The target is the PTS EIIB type-1 domain of the PTS system beta-glucoside-specific EIIBCA component from Dickeya chrysanthemi.

Target sequence: MNYETLASEIRDGVGGQENIISVIHCATRLRFKLRDNTNANADALKNNPGIIMVVESGGQFQVVVGNQVADVYQALLSLDGMARFS

Starting nanobody, numbered sequentially along the chain: EVQLVESGGGLVQPGGSLRLSCAASGFSLYFFFLYWVRQAPGKGLEWVSEINGNTGETKYPQSVRGRFTISRDNAKNTLYLQMNSLRPEDTAVYYCAKKSGLPSGDYIGGVRIVRGQGTLVTVSS

Here is the predicted structure of the unmutated complex.
């Protein structure tokens, strides 16, 4: 699995790095706090085969990627301009 | 760097047609919502079309519905506006725009945007 590509597509699908306030992960999900959830293109995320589902709950924008989430998270933080979220 | 460069504006008679293009760089249209907005002389910005870069789904205000068609070519990373049945009130500078995640910048119809320099469309006899 190419985690760098998936991470880049997730960053863009949530509205780009400028829309991200913070990101953490749990067992299967990336949990974003976004400046504005409506800046995300939920269709682009839902149509991505590396993404199981998208959930908006409790002021979080959650991207479910499954058991590889830790690897996807590390790839996300390695993208240009994303290290500040570690 | 995000760049949007509009082209295709010009002088056209009422009832005529014109096709605008917008070359995008620094991002892929596929992941974003894209817009055409316009500014008539002495007026504020007016939203005239929206496309979901992923699905191709479009939205239009009533003022242009049936006359204007937004489209995109993801392979060329280019946005288009086909304008038919043009009227003098369509005279404006037309901008293509990308939905912005920044807390500041241009704001229209509840959406923050980043836009290009624009292309002038004049509809006159």
């Amino acid at each position: 699995m190419n985690y760098e590509t998936l991470a880049s597509e997730i960053r863009d699908g949530v509205g780009g790095q400028e829309n991200i306030i913070s990101v953490i992960h749990c067992a299967t999900r990336l949990r974003f706090k976004l400046r504005d959830n409506t800046n995300a293109n939920a269709d682009a995320l839902k149509n991505n085969p590396g993404i199981i589902m998208v959930v908006e709950s409790g002021g979080q924008f959650q991207v479910v990627v499954g058991n590889q989430v830790a690897d996807v998270y590390q790839a996300l933080l390695s993208l240009d301009g994303m290290a500040r979220f570690s | 760097e995000v760049q949007l460069v509009e082209s295709g504006g010009g002088l056209v008679q009422p009832g005529g047609s014109l096709r605008l293009s917008c070359a995008a760089s620094g991002f892929s249209l596929y992941f974003f919502f894209l817009y055409w907005v316009r500014q008539a002389p002495g007026k504020g910005l007016e939203w005239v079309s929206e496309i979901n870069g992923n699905t191709g789904e479009t939205k239009y205000p009533q003022s242009v519905r049936g006359r204007f068609t937004i489209s995109r070519d993801n392979a060329k990373n280019t946005l288009y506006l086909q304008m038919n049945s043009l009227r003098p009130e369509d005279t404006a500078v037309y901008y293509c725009a990308k939905k912005s995640g920044l807390p500041s910048g241009d704001y229209i119809g509840g959406v923050r945007i980043v836009r290009g320099q624009g292309t002038l469309v004049t509809v006159s006899s």

All structures and changes in binding described here were predicted by computer, and none was measured in the lab.

The first mutant carried F32R in the nanobody's CDR1, where the phenylalanine had rested against D12 and G15 of the target. The swap was predicted to be tolerated, with no real gain, so the starting design remained the reference, the best design so far. The arginine kept the contact with G15, gave up D12 and formed a salt bridge with target E18. The new charge pair may have roughly repaid the loss of the ring's packing.

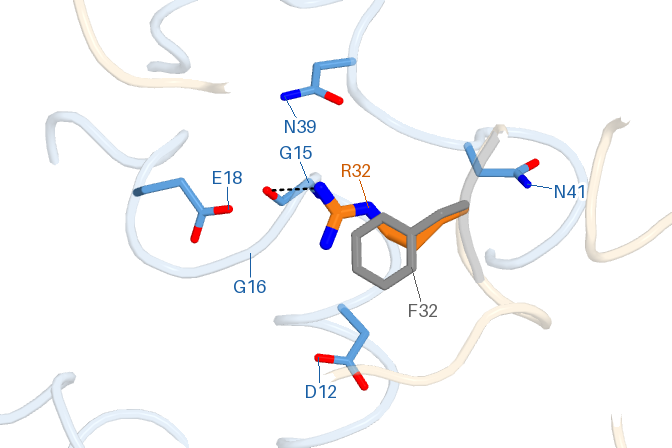
F32R near target D12, G15 and E18, with the old side chain in gray, the new one in orange and target residues in blue. Throughout, dashed lines are the polar contacts of just the one model drawn; the text follows the consensus of the predictions, so the two can differ.

F32L replaced the same ring, which lay over target D12 and G15, with a smaller, branched hydrophobic side chain. This mutation was predicted to be damaging and was dropped. The mutant could not be placed on the target with confidence, so there were no new contacts to inspect. Since arginine had been accepted here, reach or a flat side-chain end may have mattered more than hydrophobicity alone.

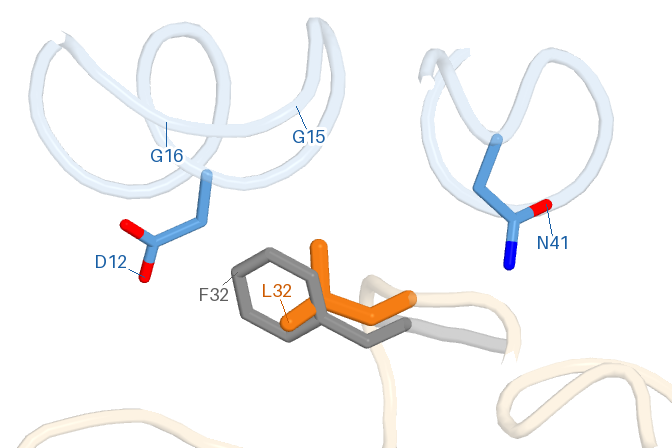
F32L beside target D12, G15, G16 and N41.

In CDR3, S100T added a methyl group to a serine whose backbone was hydrogen-bonded to target N39. The change was predicted to be advantageous, and this mutant became the reference. Threonine made the same backbone bond, so the contacts did not explain the gain. One possibility is that its branched side chain steadied the loop while keeping a hydroxyl available to a polar part of the target.

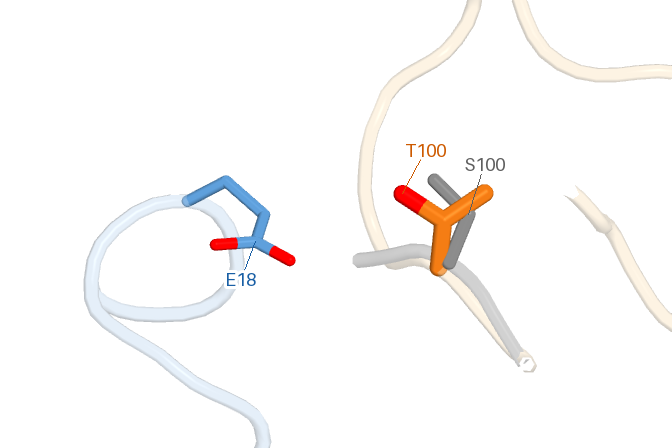
S100T with target E18 nearby.

Next door, G101A gave a side chain to a glycine that had only grazed target E18, N19, R35 and N39. It was predicted to be strongly advantageous and joined S100T in the reference. The alanine sat snugly against E18, N19 and R35. Its methyl group probably filled a small gap between them, turning loose proximity into real packing. Alanine also allows fewer backbone conformations than glycine, which may have lowered the cost of ordering CDR3.

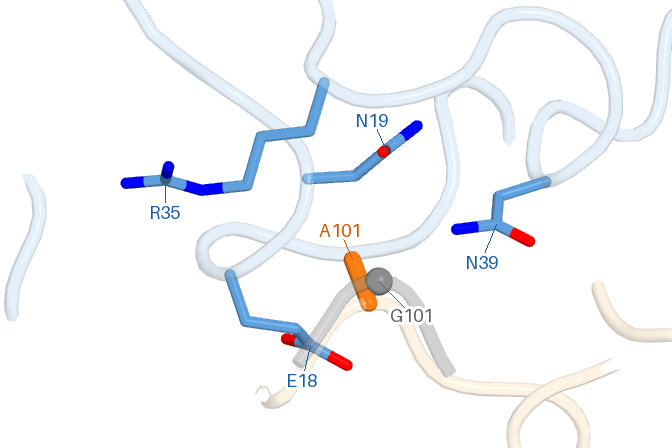
G101A among target E18, N19, R35 and N39.

F31Y put a hydroxyl on the CDR1 ring that lay against target E9, D12 and A44. The prediction was that this would be damaging, and the reference kept its phenylalanine. Tyrosine retained those contacts, reached target G13 and hydrogen-bonded to target N48, while binder S28 and Y30 gained contacts of their own. However, binder F33 came away from target N41, and binder N52 lost its hydrogen bonds to N41 and D43. Making room for the hydroxyl seems to have shifted the nanobody, at a cost the new contacts did not cover.

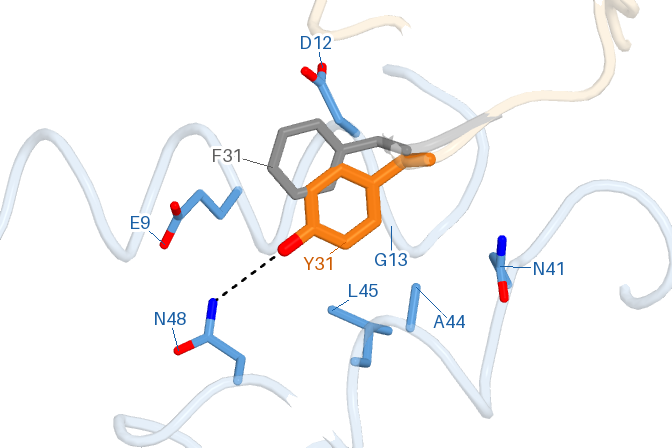
F31Y with surrounding target residues, including E9, D12, G13, A44 and N48.

N54G removed a CDR2 side chain that had leaned on target D43 and A44 and hydrogen-bonded to target N47. Its loss was predicted to be tolerated, leaving the reference unchanged. Glycine made only faint contact with target N41 and A44, and binder N52 lost its bond to D43. Meanwhile, binder Y30 settled against A44 and took up a hydrogen bond to N47. By covering much of the asparagine's role, this tyrosine may have offset the losses.

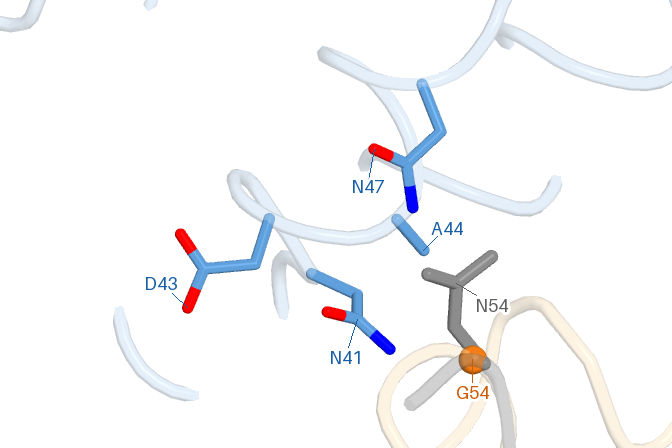
N54G facing target N41, D43, A44 and N47.

The CDR3 lysine changed in K98Y had formed a salt bridge with target E18. Tyrosine in its place was predicted to be damaging and was not kept. The new side chain found no lasting contact with the target. The likeliest explanation is the lost charge pair, since a stiff, neutral ring is a poor substitute for a flexible chain that can bring a positive charge to a glutamate.

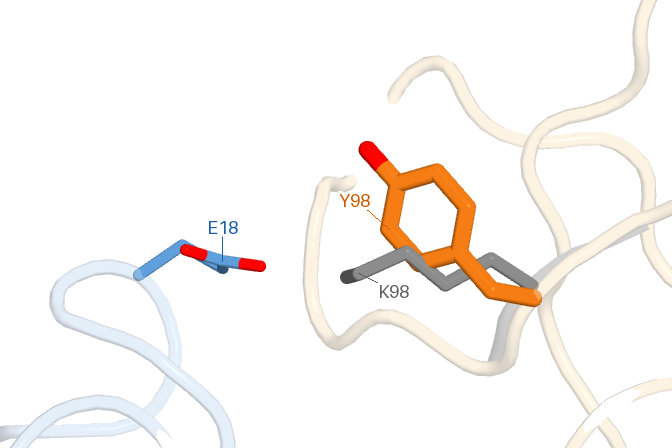
K98Y shown with target E18.

T55Y introduced a large aromatic side chain in CDR2, where the threonine had rested on target D43. This mutation was predicted to be severely damaging, and the reference stood. The tyrosine still touched D43 and even hydrogen-bonded to it, and binder S28, Y30 and F31 made new contacts. Yet binder F33 lost target N41, and binder N52 lost its bonds to N41 and D43. The same losses had accompanied F31Y, suggesting that the arrangement around N41 was worth more than the contacts that replaced it.

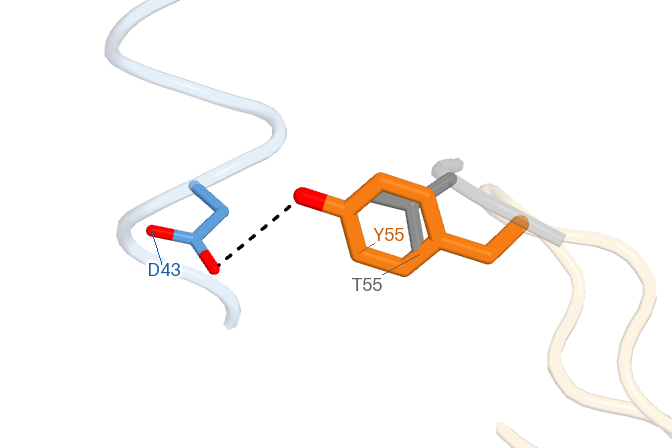
T55Y next to target D43.

With K98H, the binder lysine that paired with target E18 became a histidine. The substitution was predicted to be highly damaging, so lysine stayed. Histidine scarcely reached E18. It is shorter than lysine and mostly uncharged at neutral pH, so this result again pointed to the value of the salt bridge. The contacts did not show why the penalty was larger than for tyrosine.

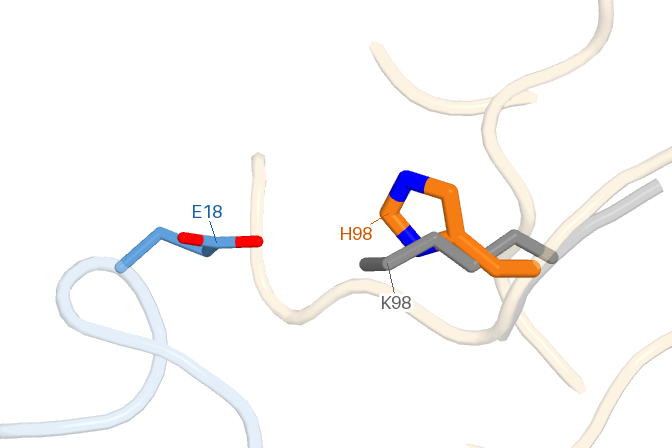
K98H shown with target E18.

The neighboring binder lysine, which hydrogen-bonded to the backbone of target T38 and lay along N39, was mutated in K99L. Leucine was predicted to be damaging and was set aside. It preserved the contact with N39, but its side chain had no way to bond to T38, and binder N54 also slipped off target D43. The lysine apparently contributed through its amino tip as well as its hydrocarbon stem, and leucine could imitate only the stem.

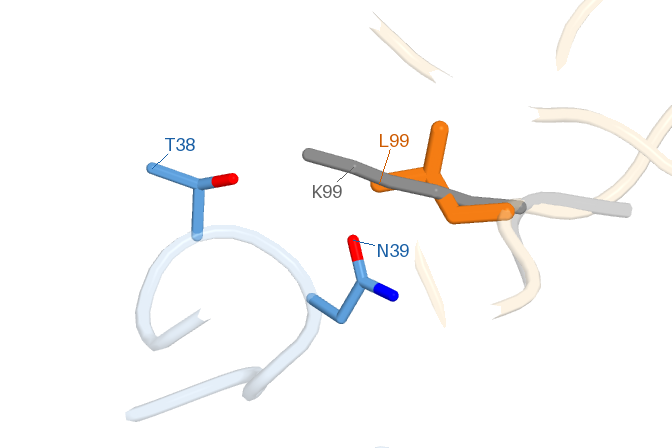
K99L alongside target T38 and N39.

T100L exchanged the CDR3 threonine, which in the current reference hydrogen-bonded to target E18, for a larger, nonpolar residue. The effect was predicted to be very damaging, and threonine was retained. Leucine merely brushed target N39, the bond to E18 was gone, and binder A101 no longer sat against E18 either. A bulky group with no polar atom to offer the glutamate probably disturbed the fit of this stretch of the loop.

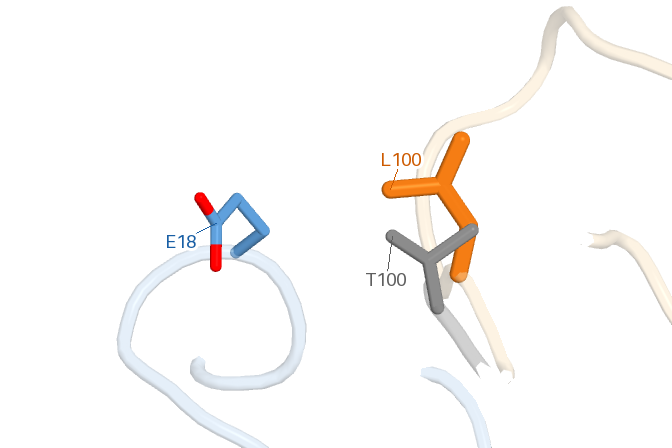
T100L in the vicinity of target E18.

F31G stripped away the whole CDR1 side chain that had spanned target E9, D12 and A44. Predicted to be severely damaging, it was not carried forward. Glycine was left with glancing contacts to target D12, G13, N41 and A44, although binder F32 gained a contact with target G16. The ring had bridged helical segments of the target, and removing it probably left a hollow that its neighbor could not fill.

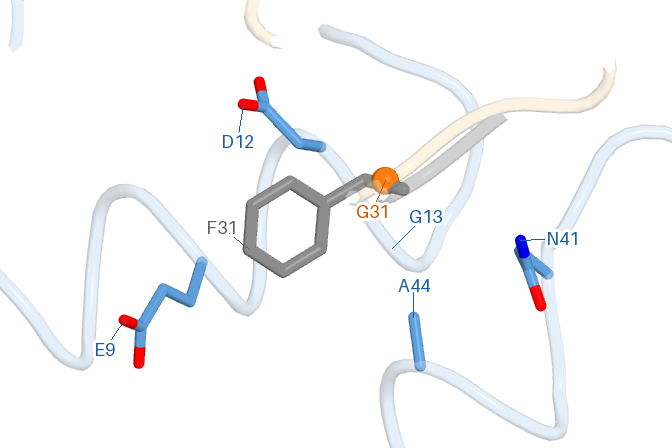
F31G with target E9, D12, G13, N41 and A44.

Farther along CDR3, G105A altered a glycine that had no consistent contact with the target. The mutation was predicted to be advantageous, and the new reference carried it together with S100T and G101A. Alanine made no consistent contact either, so the interface offered no direct explanation. It may have helped by restricting a flexible part of the loop to shapes suited to binding.

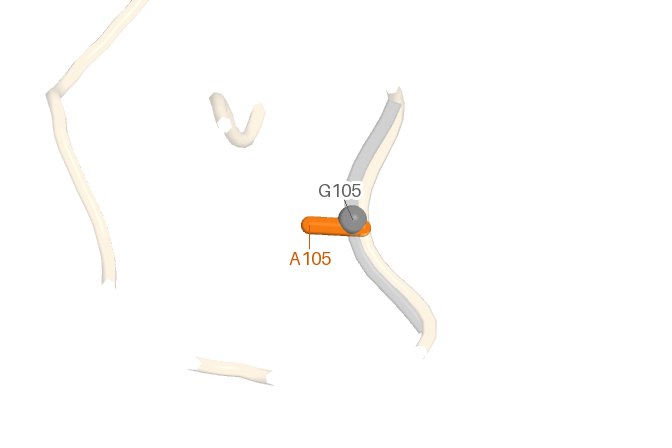
G105A in the nanobody, with no target residue close enough to be drawn.

T100R placed a long, positive side chain where the binder's threonine had hydrogen-bonded to target E18 and, through its backbone, to target N39. Arginine was predicted to be tolerated but did not displace the reference. It formed a salt bridge with E18, binder A101 gained a backbone bond to the same glutamate, and binder L102 reached target R35. In exchange, the bond to N39 disappeared, binder K98 lost its salt bridge, binder K99 lost its bond to target T38, and binder N54 left target D43. The arginine seems largely to have taken E18 over from K98, with gains and losses canceling.

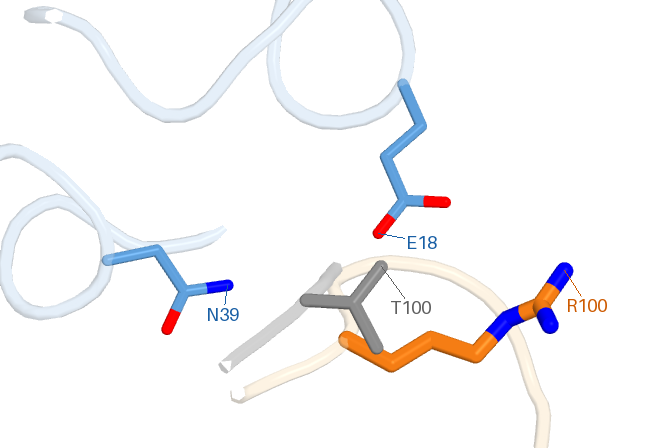
T100R near target E18 and N39.

In F31R, a positive charge replaced the binder ring that touched A44 and the acidic E9 and D12 of the target. This was predicted to be damaging, and phenylalanine stayed. Arginine lay against E9 and D12, formed a salt bridge with D12 and hydrogen-bonded to target S8. But it lost A44 and came close to the like charge of target R11. Although binder Y30 gained a bond to E9, binder F32, N54 and K98 lost their respective links to target G15, D43 and E18. Repulsion and these wider losses probably outweighed the attraction to the acidic patch.

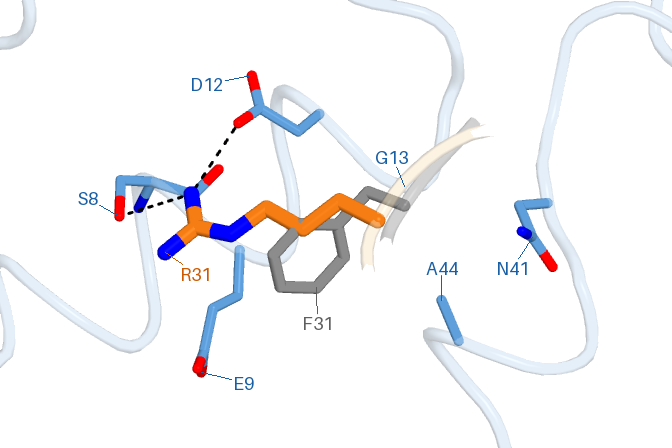
F31R with nearby target residues, including S8, E9, D12 and A44.

K99H put a histidine in place of the binder lysine that ran past target N39 to bond with the T38 backbone. It was predicted to be strongly damaging and was discarded. Histidine touched N39 and hydrogen-bonded to it, but the T38 bond was lost, as was the bond from binder T100 to target E18. Together with K99L, this suggested that the position needed a hydrogen-bond donor long enough to reach T38. The disturbance at T100 may account for the heavier penalty.

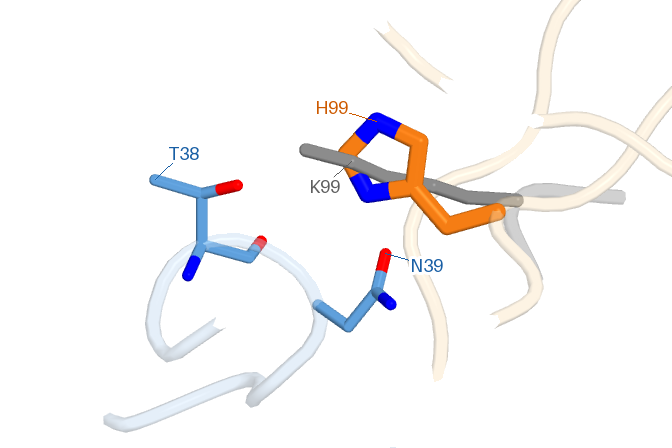
K99H alongside target T38 and N39.

N54T brought a branched, hydroxyl-bearing side chain to the CDR2 site where asparagine contacted target D43 and A44 and bonded to N47. Threonine was predicted to be advantageous and was adopted into the reference. It stayed against D43 and A44 and made a new hydrogen bond to target N41. As in the glycine mutant, binder Y30 moved onto A44 and bonded to N47. Threonine thus seems to have let Y30 engage while also supplying the local contacts that glycine lacked.

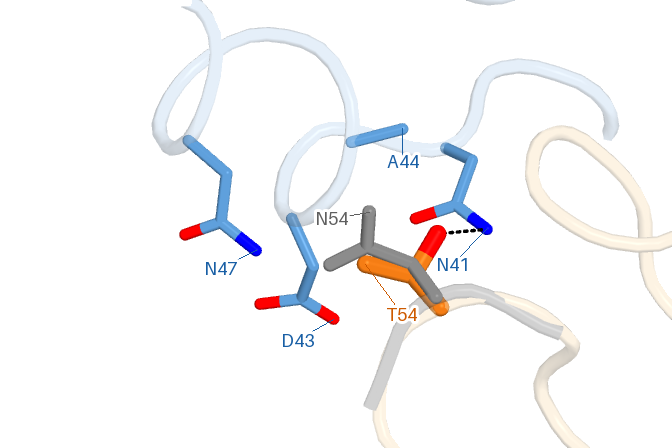
N54T facing target N41, D43, A44 and N47.

L102Y enlarged a CDR3 leucine that rested against target E18. The larger residue was predicted to be tolerated, with no clear advantage, so the reference kept leucine. Tyrosine lay against E18 in its turn and gained no other partner. The position probably had room to spare, with either side chain providing enough surface for this contact.

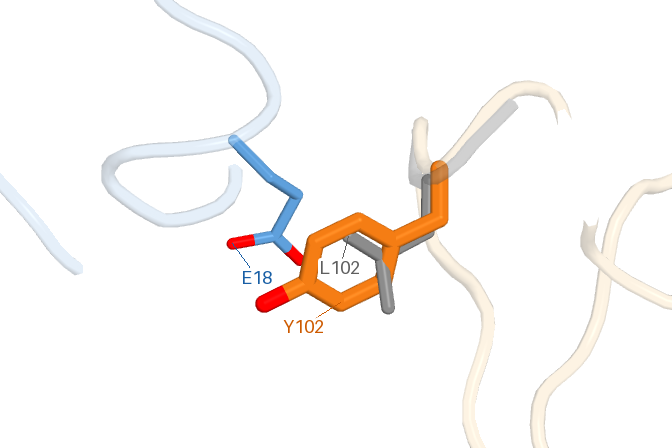
L102Y beside target E18.

F31V substituted a short, branched hydrophobic residue for the CDR1 ring lying across target E9, D12 and A44. The mutation was predicted to be severely damaging and was rejected. No reliable bound arrangement emerged, so its contacts could not be read. Valine was probably too short to span the site, in line with the large penalty for glycine and the smaller ones for tyrosine and arginine.

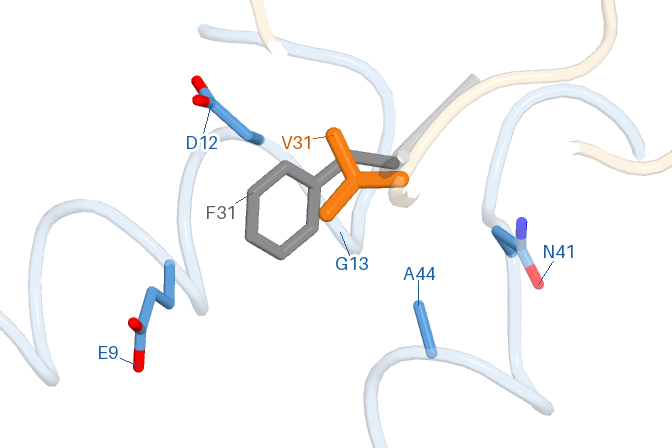
F31V with target E9, D12, G13, N41 and A44.

The best design overall combined N54T, S100T, G101A and G105A. Together these mutations were predicted to be strongly advantageous relative to the starting nanobody, and the interface was modeled with confidence.

Final nanobody: EVQLVESGGGLVQPGGSLRLSCAASGFSLYFFFLYWVRQAPGKGLEWVSEINGTTGETKYPQSVRGRFTISRDNAKNTLYLQMNSLRPEDTAVYYCAKKTALPSADYIGGVRIVRGQGTLVTVSS

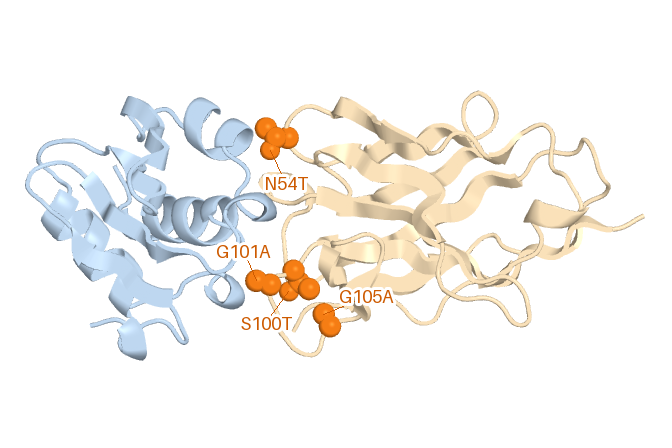
The whole final complex, with the target in pale blue, the nanobody in pale orange and the side chains that differ from the start as orange spheres.

In CDR1, the predictions favored phenylalanine at binder position 31, lying across target E9, D12 and A44. Small residues were the most costly there, and even tyrosine or arginine fell short. Position 32 accepted phenylalanine or arginine over target G15, but not leucine. In CDR2, they favored compact polar residues, with binder N52, T54 and T55 gathered around target N41, D43 and A44 and supported by Y30 and F33 from CDR1.

In CDR3, the favored binder surrounded target E18 with a lysine at 98 for the salt bridge, a residue able to bond to it at 100 (threonine or arginine), a close-fitting alanine at 101, and leucine or tyrosine at 102. A lysine at 99 reached the backbone of target T38, and alanine was preferred to glycine at 105, away from the contact surface. The changes to avoid, according to the predictions, were shrinking F31, replacing either lysine, placing leucine at 100, and adding bulk at 31 or 55 that won new contacts while pulling binder F33 and N52 away from target N41.